Side-chain swaps in a minibinder for dihydroneopterin aldolase

The target is 7,8-dihydroneopterin aldolase from Ruficoccus, possibly a single domain of it: MDSIQIDGIEAFGFHGVYAHERENGQNFTAHAKLSLPLGKVGRSDALADTVNYVEVIAVVREVLSGPAFDTLEAVAETASALILERFPLVCAVELTVVKPEAPIENFGGRVSVTVVRERGE

The starting binder is a 64-residue miniprotein: RRLEEIAAELEREFGVKIRIVQIGEYYVALGVYEGRLIVIPVSKDFDKAYEAFRRELEEWLREQ

Modelled complex:
Amino acid sequence: MDSIQIDGIEAFGFHGVYAHERENGQNFTAHAKLSLPLGKVGRSDALADTVNYVEVIAVVREVLSGPAFDTLEAVAETASALILERFPLVCAVELTVVKPEAPIENFGGRVSVTVVRERGE
Amino acid sequence: RRLEEIAAELEREFGVKIRIVQIGEYYVALGVYEGRLIVIPVSKDFDKAYEAFRRELEEWLREQ
Repeated sequence: MDSIQIDGIEAFGFHGVYAHERENGQNFTAHAKLSLPLGKVGRSDALADTVNYVEVIAVVREVLSGPAFDTLEAVAETASALILERFPLVCAVELTVVKPEAPIENFGGRVSVTVVRERGE
Repeated sequence: RRLEEIAAELEREFGVKIRIVQIGEYYVALGVYEGRLIVIPVSKDFDKAYEAFRRELEEWLREQ
């Protein structure tokens, strides 16, 4: 299925279970892949036939900067549910949330969670 | 807000950790049971989100 890919959505938030995460916060990154048919808008050039990705970015940023969740899974689940609710043309969403500072001793990497959700679940 | 009070009532009724939050104009309800995230009804209408959440939660718990 055709898709719109949005990478590098950033917002400051307080997700996590450690005190320093809840007190200091961090800049979370999300990536969204929106599955929807694009053939019609490619022929019609009508905005009603596609999804406004500026609005999708805003929705995801509201989740990332919103009420704190304990897990990245909850953040990703919530963002995907809101995308499907807000944008009827989207058939499926793949949402990745990246925690930039994993509180793991001697670990210089990143932790991310990806969920895939389809309309009708 | 009263959302926390409603969540506490549901937690007592179902024995499941429950959160209800508002993100923008939407209400989002989440349940956590035995480390699993279940049911995330969303709606601009709180009553619709609440009724959907209760229905889905009851069904999910019955399957456990």

The binder lays three strands against the target's helical residues Glu62, Val63, Ala74, Glu77, Thr78, Ala81, Leu82, Glu85 and Arg86, and against the loop from Pro67 to Asp70. All structures and effects on binding here are computed, not measured. Each mutant carries one swap and is compared with the reference, the best design so far, which is initially the starting binder.

Q: Binder Val42, on strand 3, rests against the target's Ala81, Leu82 and Glu85. Does asparagine in place of Val42 improve predicted binding?

A: No, predicted binding is worse, and the reference stands. The mutant cannot be placed on the target with confidence. A polar amide probably suits this largely nonpolar patch less well than valine does.

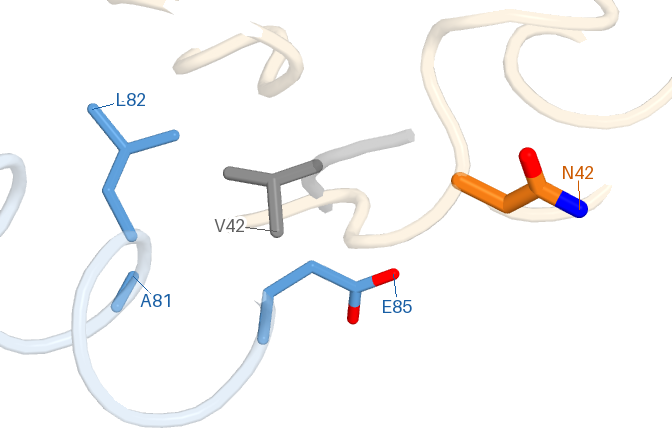
Asparagine in place of Val42, laid onto the earlier design's pose, with the old side chain gray, the new one orange and target Ala81, Leu82 and Glu85 blue. Dashes in these pictures mark polar contacts in a single prediction; the discussion ignores those that don't recur across predictions.

Q: Binder Pro41, on strand 3, has no lasting contact with the target. Briefly, what does valine in place of Pro41 do to predicted binding?

A: It greatly improves the prediction, and this mutant becomes the reference. Val41 makes no lasting contact either, but binder Arg19 now meets target Phe69 and binder Ile40 meets Ala81, while binder Leu37 leaves Ala74. Proline lacks a backbone NH and fits strands poorly, so valine may help by making the strand more regular.

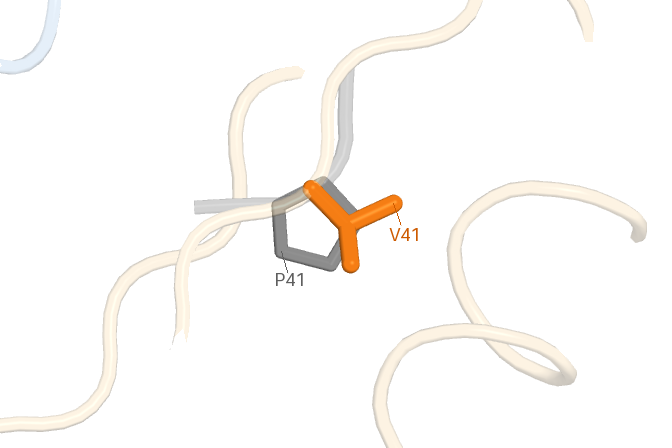
Valine in place of Pro41, with no target residue near enough to draw.

Q: Binder Leu37, on strand 3, lies against target Glu77. True or false: arginine in place of Leu37 would cost some predicted binding.

A: False; it gains predicted binding, and the new reference carries both Val41 and Arg37. Arginine still lies against Glu77, adding a salt bridge to it and a hydrogen bond to the backbone of target Glu121. These likely outweigh the like charge of nearby target Arg117. Elsewhere, binder Val21 picks up Phe69, Ile23 picks up Pro67, and Leu30 moves from Phe69 to Ala74.

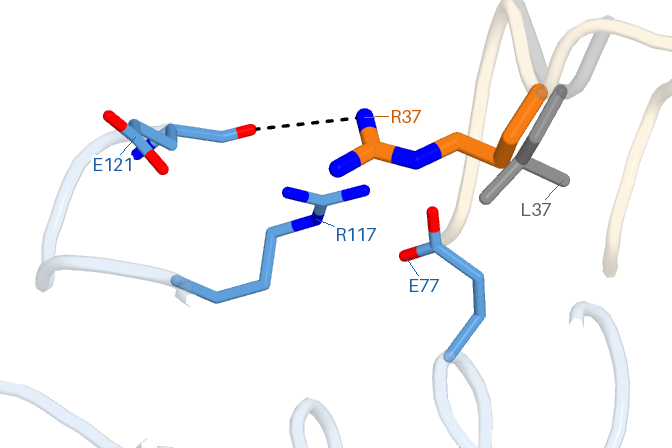
Arginine in place of Leu37, with target Glu77, Arg117 and Glu121.

Q: Binder Val28, on strand 2, sits against target Thr78 and Leu82. Does tyrosine in place of Val28 make for a weaker predicted binder?

A: Yes, a much weaker one by prediction, and the swap is dropped. No reliable binding arrangement emerges. The ring is probably too large for the space between strand and helix.

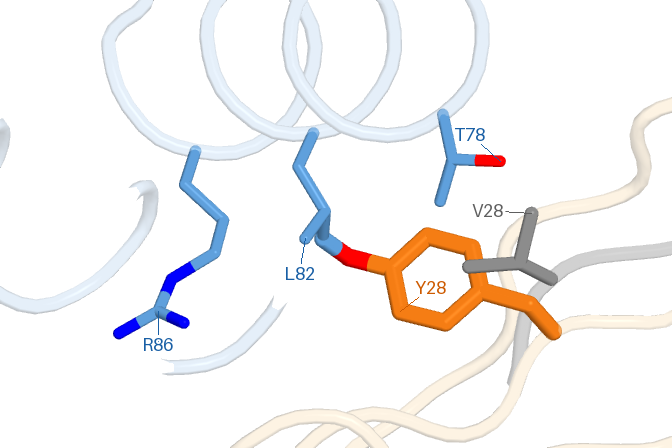
Tyrosine in place of Val28, with target Thr78, Leu82 and Arg86.

Q: Binder Arg37 pairs with target Glu77 and hydrogen-bonds to the Glu121 backbone. Does glutamine in place of Arg37 raise predicted binding?

A: No, predicted binding falls sharply, so arginine stays. Glutamine touches Glu77 but forms neither the salt bridge nor the hydrogen bond, and binder Ile23 loses Pro67. Polarity alone seems no substitute for arginine's charge and reach.

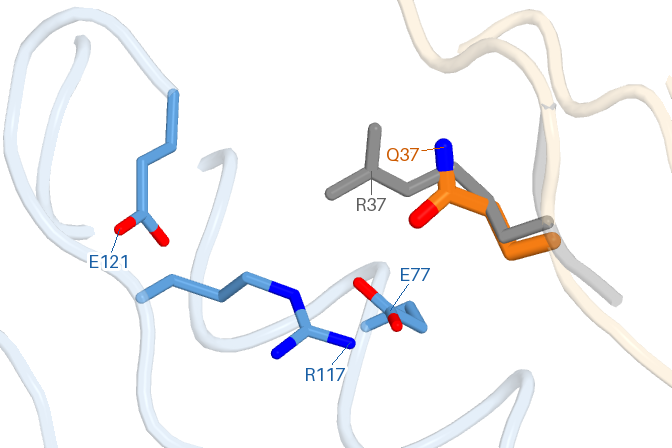
Glutamine in place of Arg37, with target Glu77, Arg117 and Glu121.

Q: Binder Ile23, on strand 1, spans target Glu62, Val63, Pro67 and Leu82. What is the expected effect on binding of threonine in place of Ile23?

A: It impairs predicted binding and is not kept. Threonine reaches only Leu82. It is branched like isoleucine but shorter and more polar, which likely leaves this broad patch poorly covered.

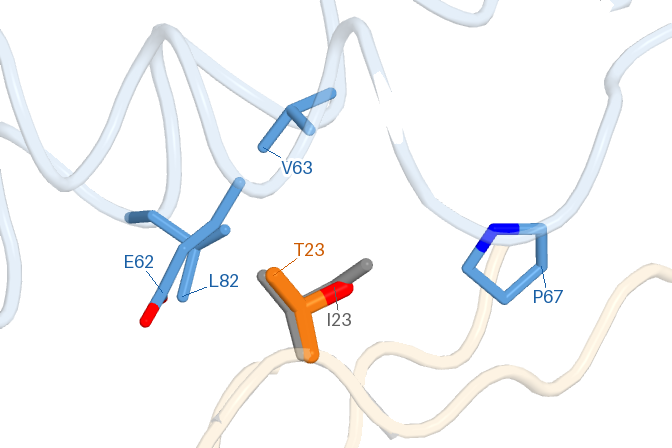
Threonine in place of Ile23, with target Glu62, Val63, Pro67 and Leu82.

Q: Binder Arg19, on strand 1, hydrogen-bonds to the backbone of target Ala68 and leans on Phe69. True or false: tryptophan in place of Arg19 would lower predicted binding.

A: True, predicted binding is lost, and the reference is unchanged. Tryptophan lies against Phe69 and Asp70 but gives up the hydrogen bond. Its broad ring apparently does not make up for that link to the loop.

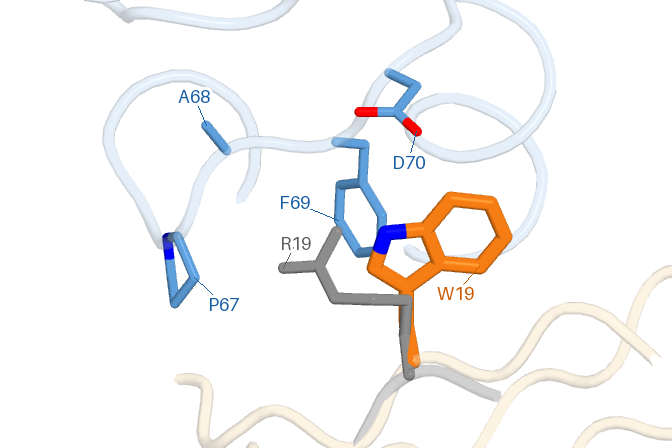
Tryptophan in place of Arg19, with target Pro67, Ala68, Phe69 and Asp70.

Q: Binder Leu30, on strand 2, contacts target Ala74. Is alanine in place of Leu30 predicted to weaken the binder?

A: Yes, it is far weaker in the prediction, so leucine stays. Alanine keeps no consistent hold on the target. Binder Lys17 also loses its salt bridge to Asp70, and binder Ile40 leaves Glu77. A lone methyl group probably leaves a gap that loosens the surrounding interface.

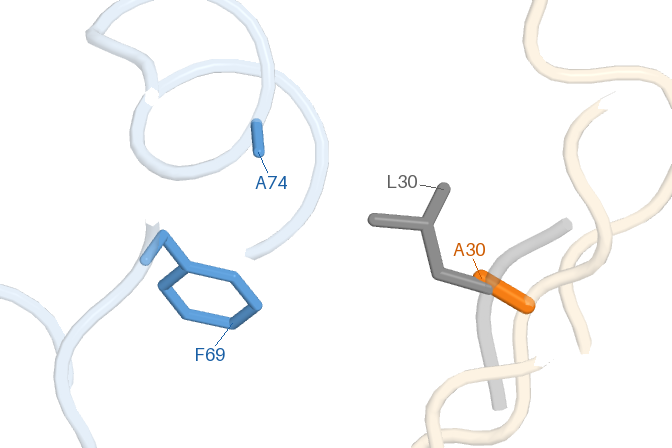
Alanine in place of Leu30, with target Phe69 and Ala74.

Q: Binder Gln22, on strand 1, only grazes target Pro67. Does glutamate in place of Gln22 help predicted binding?

A: No, predicted binding stays about the same, and the reference keeps glutamine. Glutamate likewise just brushes Pro67. With so little contact, the added charge seems to matter little.

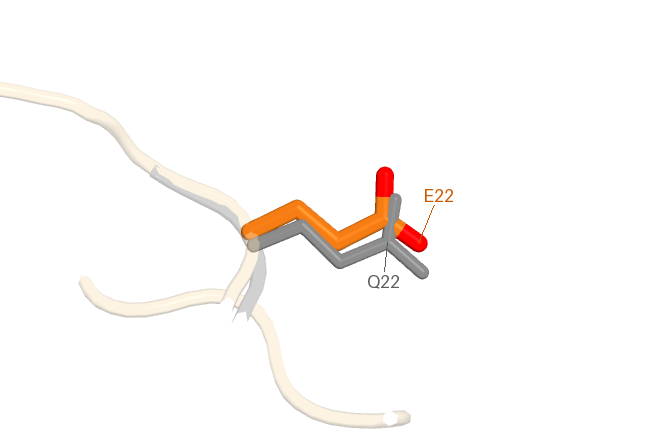
Glutamate in place of Gln22, with no target residue near enough to draw.

Q: Binder Arg37 links to target Glu77 and the Glu121 backbone. In short, what does phenylalanine in place of Arg37 mean for predicted binding?

A: It impairs it in the prediction, and the swap is set aside. The ring lies against target Glu73, Ala74 and Glu77, while binder Leu30 shifts from Ala74 to Phe69 and Ile40 loses Ala81. Nonpolar contact on this acidic surface seems worth less than arginine's polar bonds.

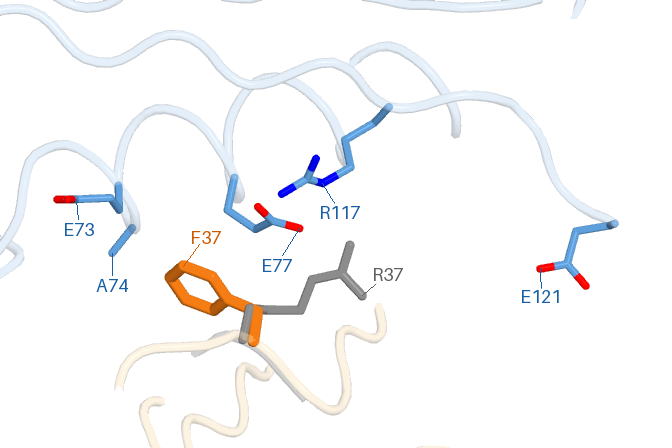
Phenylalanine in place of Arg37, with target Glu73, Ala74, Glu77, Arg117 and Glu121.

Q: In the reference, binder Val42 touches target Ala81 and Glu85. True or false: isoleucine in place of Val42 would give up some predicted binding.

A: True, predicted binding drops, and valine stays. Isoleucine keeps those contacts and adds Leu82, but binder Ile40 loses Glu77. The extra carbon may nudge the strand out of position, so touching more of the target need not help.

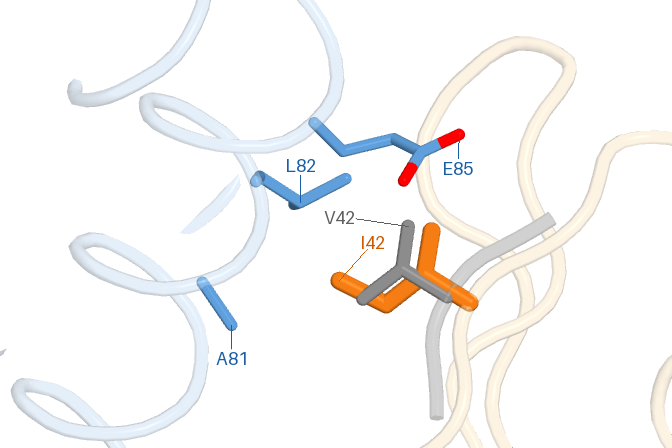
Isoleucine in place of Val42, with target Ala81, Leu82 and Glu85.

Q: Binder Leu30 rests on target Ala74. Does aspartate in place of Leu30 make the modelled binding weaker?

A: Yes, modelled binding is much weaker, and the mutant is discarded. Its position on the target is uncertain. Aspartate is short, as alanine is, and would also bring a negative charge to a nonpolar spot flanked by acidic residues.

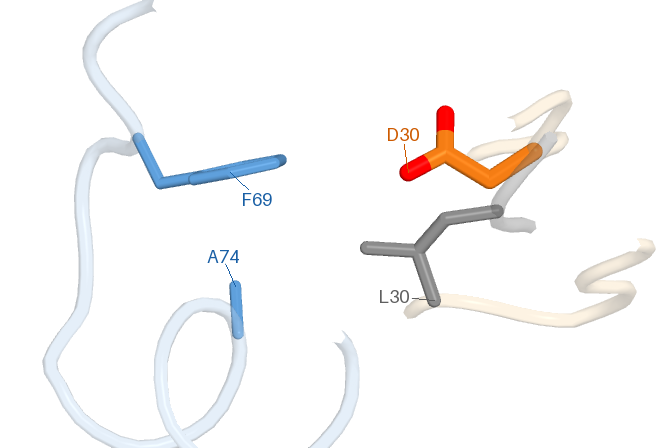
Aspartate in place of Leu30, with target Phe69 and Ala74.

Q: Binder Val21, on strand 1, nestles against target Pro67 and Phe69. Is phenylalanine in place of Val21 expected to bind better?

A: No, it is expected to bind far worse, and the reference holds. No trustworthy placement on the target is found. An aromatic ring could in principle stack with these residues, but there is probably no room for one.

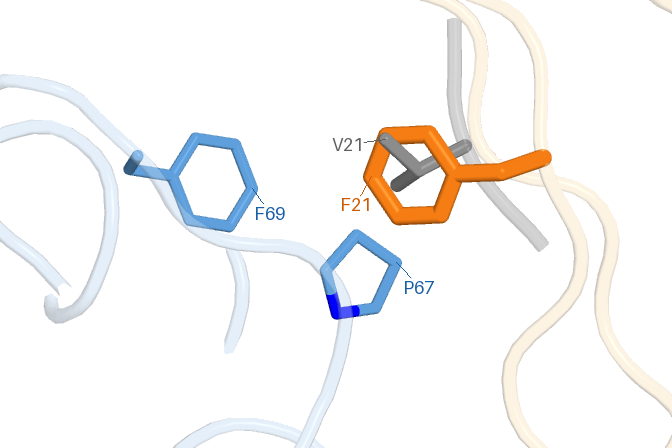
Phenylalanine in place of Val21, with target Pro67 and Phe69.

Q: Binder Arg37 bridges to target Glu77 and reaches the Glu121 backbone. How does isoleucine in place of Arg37 affect predicted binding?

A: It lowers predicted binding, so arginine remains. Isoleucine touches Ala74 and Glu77 without either polar bond. Binder Leu30 trades Ala74 for Phe69, which Val21 loses. Every uncharged residue tried here trails arginine, though the contacts do not fully explain why glutamine suffers most.

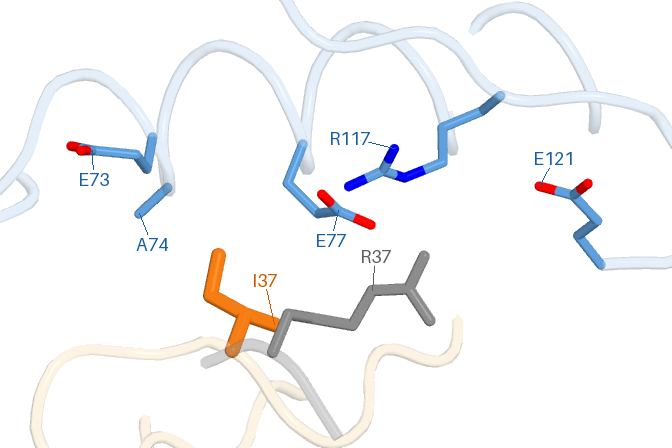
Isoleucine in place of Arg37, with target Glu73, Ala74, Glu77, Arg117 and Glu121.

Q: Binder Leu30 reaches across to target Ala74. True or false: valine in place of Leu30 would cost predicted binding.

A: True, the predicted loss is large, and leucine is retained. Valine has no persistent contact with the target. Alongside alanine and aspartate, it suggests that this position needs leucine's length as well as its nonpolar character.

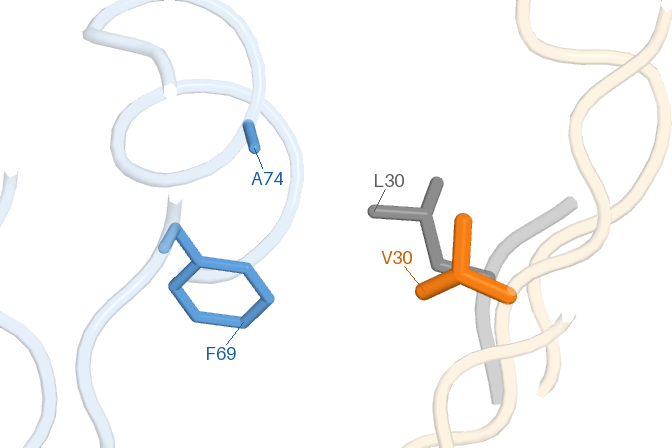
Valine in place of Leu30, with target Phe69 and Ala74.

Q: Binder Val42 sits against target Ala81 and Glu85. Does serine in place of Val42 leave the binder weaker by prediction?

A: Yes, predicted binding is far weaker, and the swap is not adopted. Serine falls out of regular contact, and the interface rearranges. Binder Val39 meets Glu77, Val41 meets Ala81, and Leu30 moves from Ala74 to Phe69, while Lys17 loses its salt bridge to Asp70 and Arg37 no longer lies against Glu77. With asparagine and isoleucine also trailing, the spot seems to want a nonpolar group of valine's size.

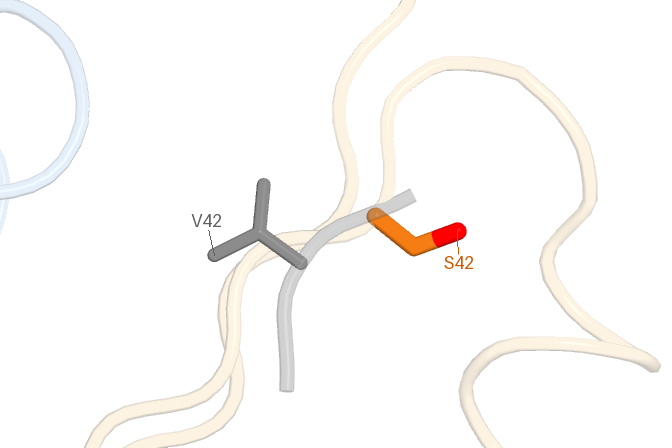
Serine in place of Val42, with the old binder laid onto the new pose and no target residue near enough to draw.

Q: Binder Val21 touches target Pro67 and Phe69. Does methionine in place of Val21 strengthen predicted binding?

A: No, predicted binding is much worse, so valine stays. Methionine touches the same residues, but binder Leu30 loses Ala74. As with phenylalanine, a larger side chain may prop the strands away from the target.

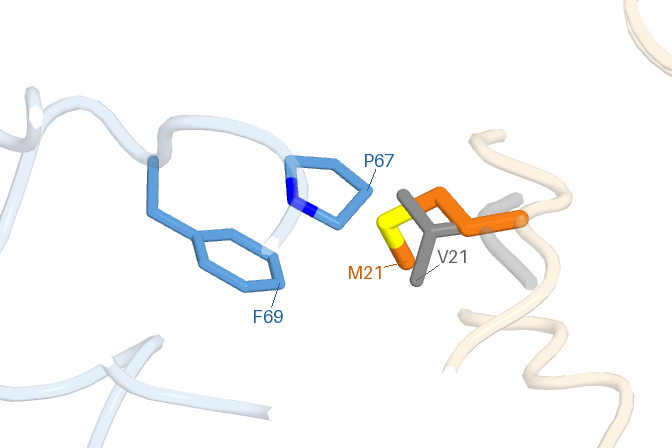
Methionine in place of Val21, with target Pro67 and Phe69.

Q: Binder Arg19 holds the backbone of target Ala68 and touches Phe69. Briefly, what does glycine in place of Arg19 do to predicted binding?

A: It impairs predicted binding and is not carried forward. Glycine makes no stable contact, and binder Ile23 loses Pro67. Glycine and tryptophan both forfeit the hydrogen bond to Ala68, which suggests that the bond matters.

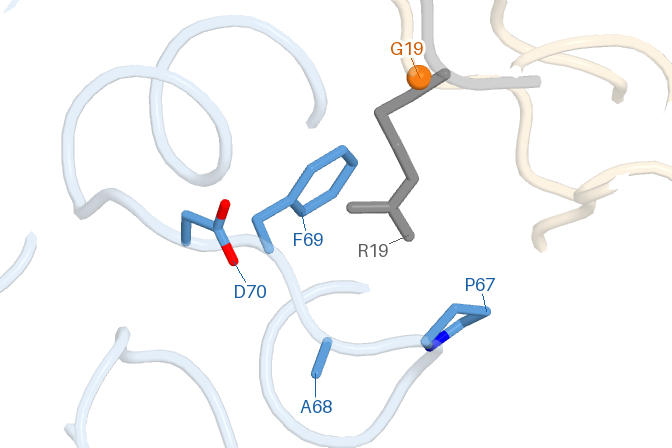
Glycine in place of Arg19, with target Pro67, Ala68, Phe69 and Asp70.

The best design overall has valine in place of Pro41 and arginine in place of Leu37. It is predicted to bind far better than the starting binder, with a confidently modelled interface.

Its sequence is: RRLEEIAAELEREFGVKIRIVQIGEYYVALGVYEGRRIVIVVSKDFDKAYEAFRRELEEWLREQ

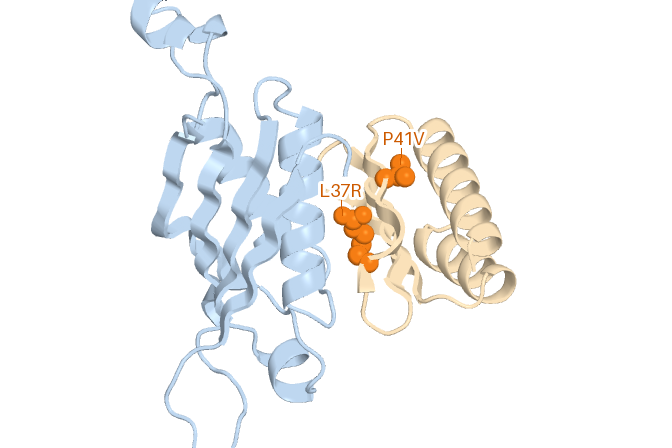
The whole final complex, with the target pale blue, the binder pale orange and the side chains that differ from the start as orange spheres.

The predictions favor a closely fitted nonpolar center on the binder. That means compact valines at 21, against target Pro67 and Phe69, at 28, against Thr78 and Leu82, and at 42, against Ala81 and Glu85. Longer nonpolar side chains suit position 23, where isoleucine covers target Val63 and its surroundings, and position 30, where leucine reaches Ala74. Binder Tyr26 and Ile40 also lie on the helix, but neither is varied.

Around that center, the predictions favor arginine at binder position 37, for target Glu77 and the Glu121 backbone, and at 19, for the Ala68 backbone. Binder Lys17, also untested, pairs with target Asp70. Position 22 tolerates glutamate, and position 41 does much better with valine than proline despite having no lasting target contact.

The changes to avoid, by these predictions, are extra bulk at binder positions 21, 28 and 42, shorter or polar side chains at 23, 30 and 42, loss of either interface arginine, and proline at 41.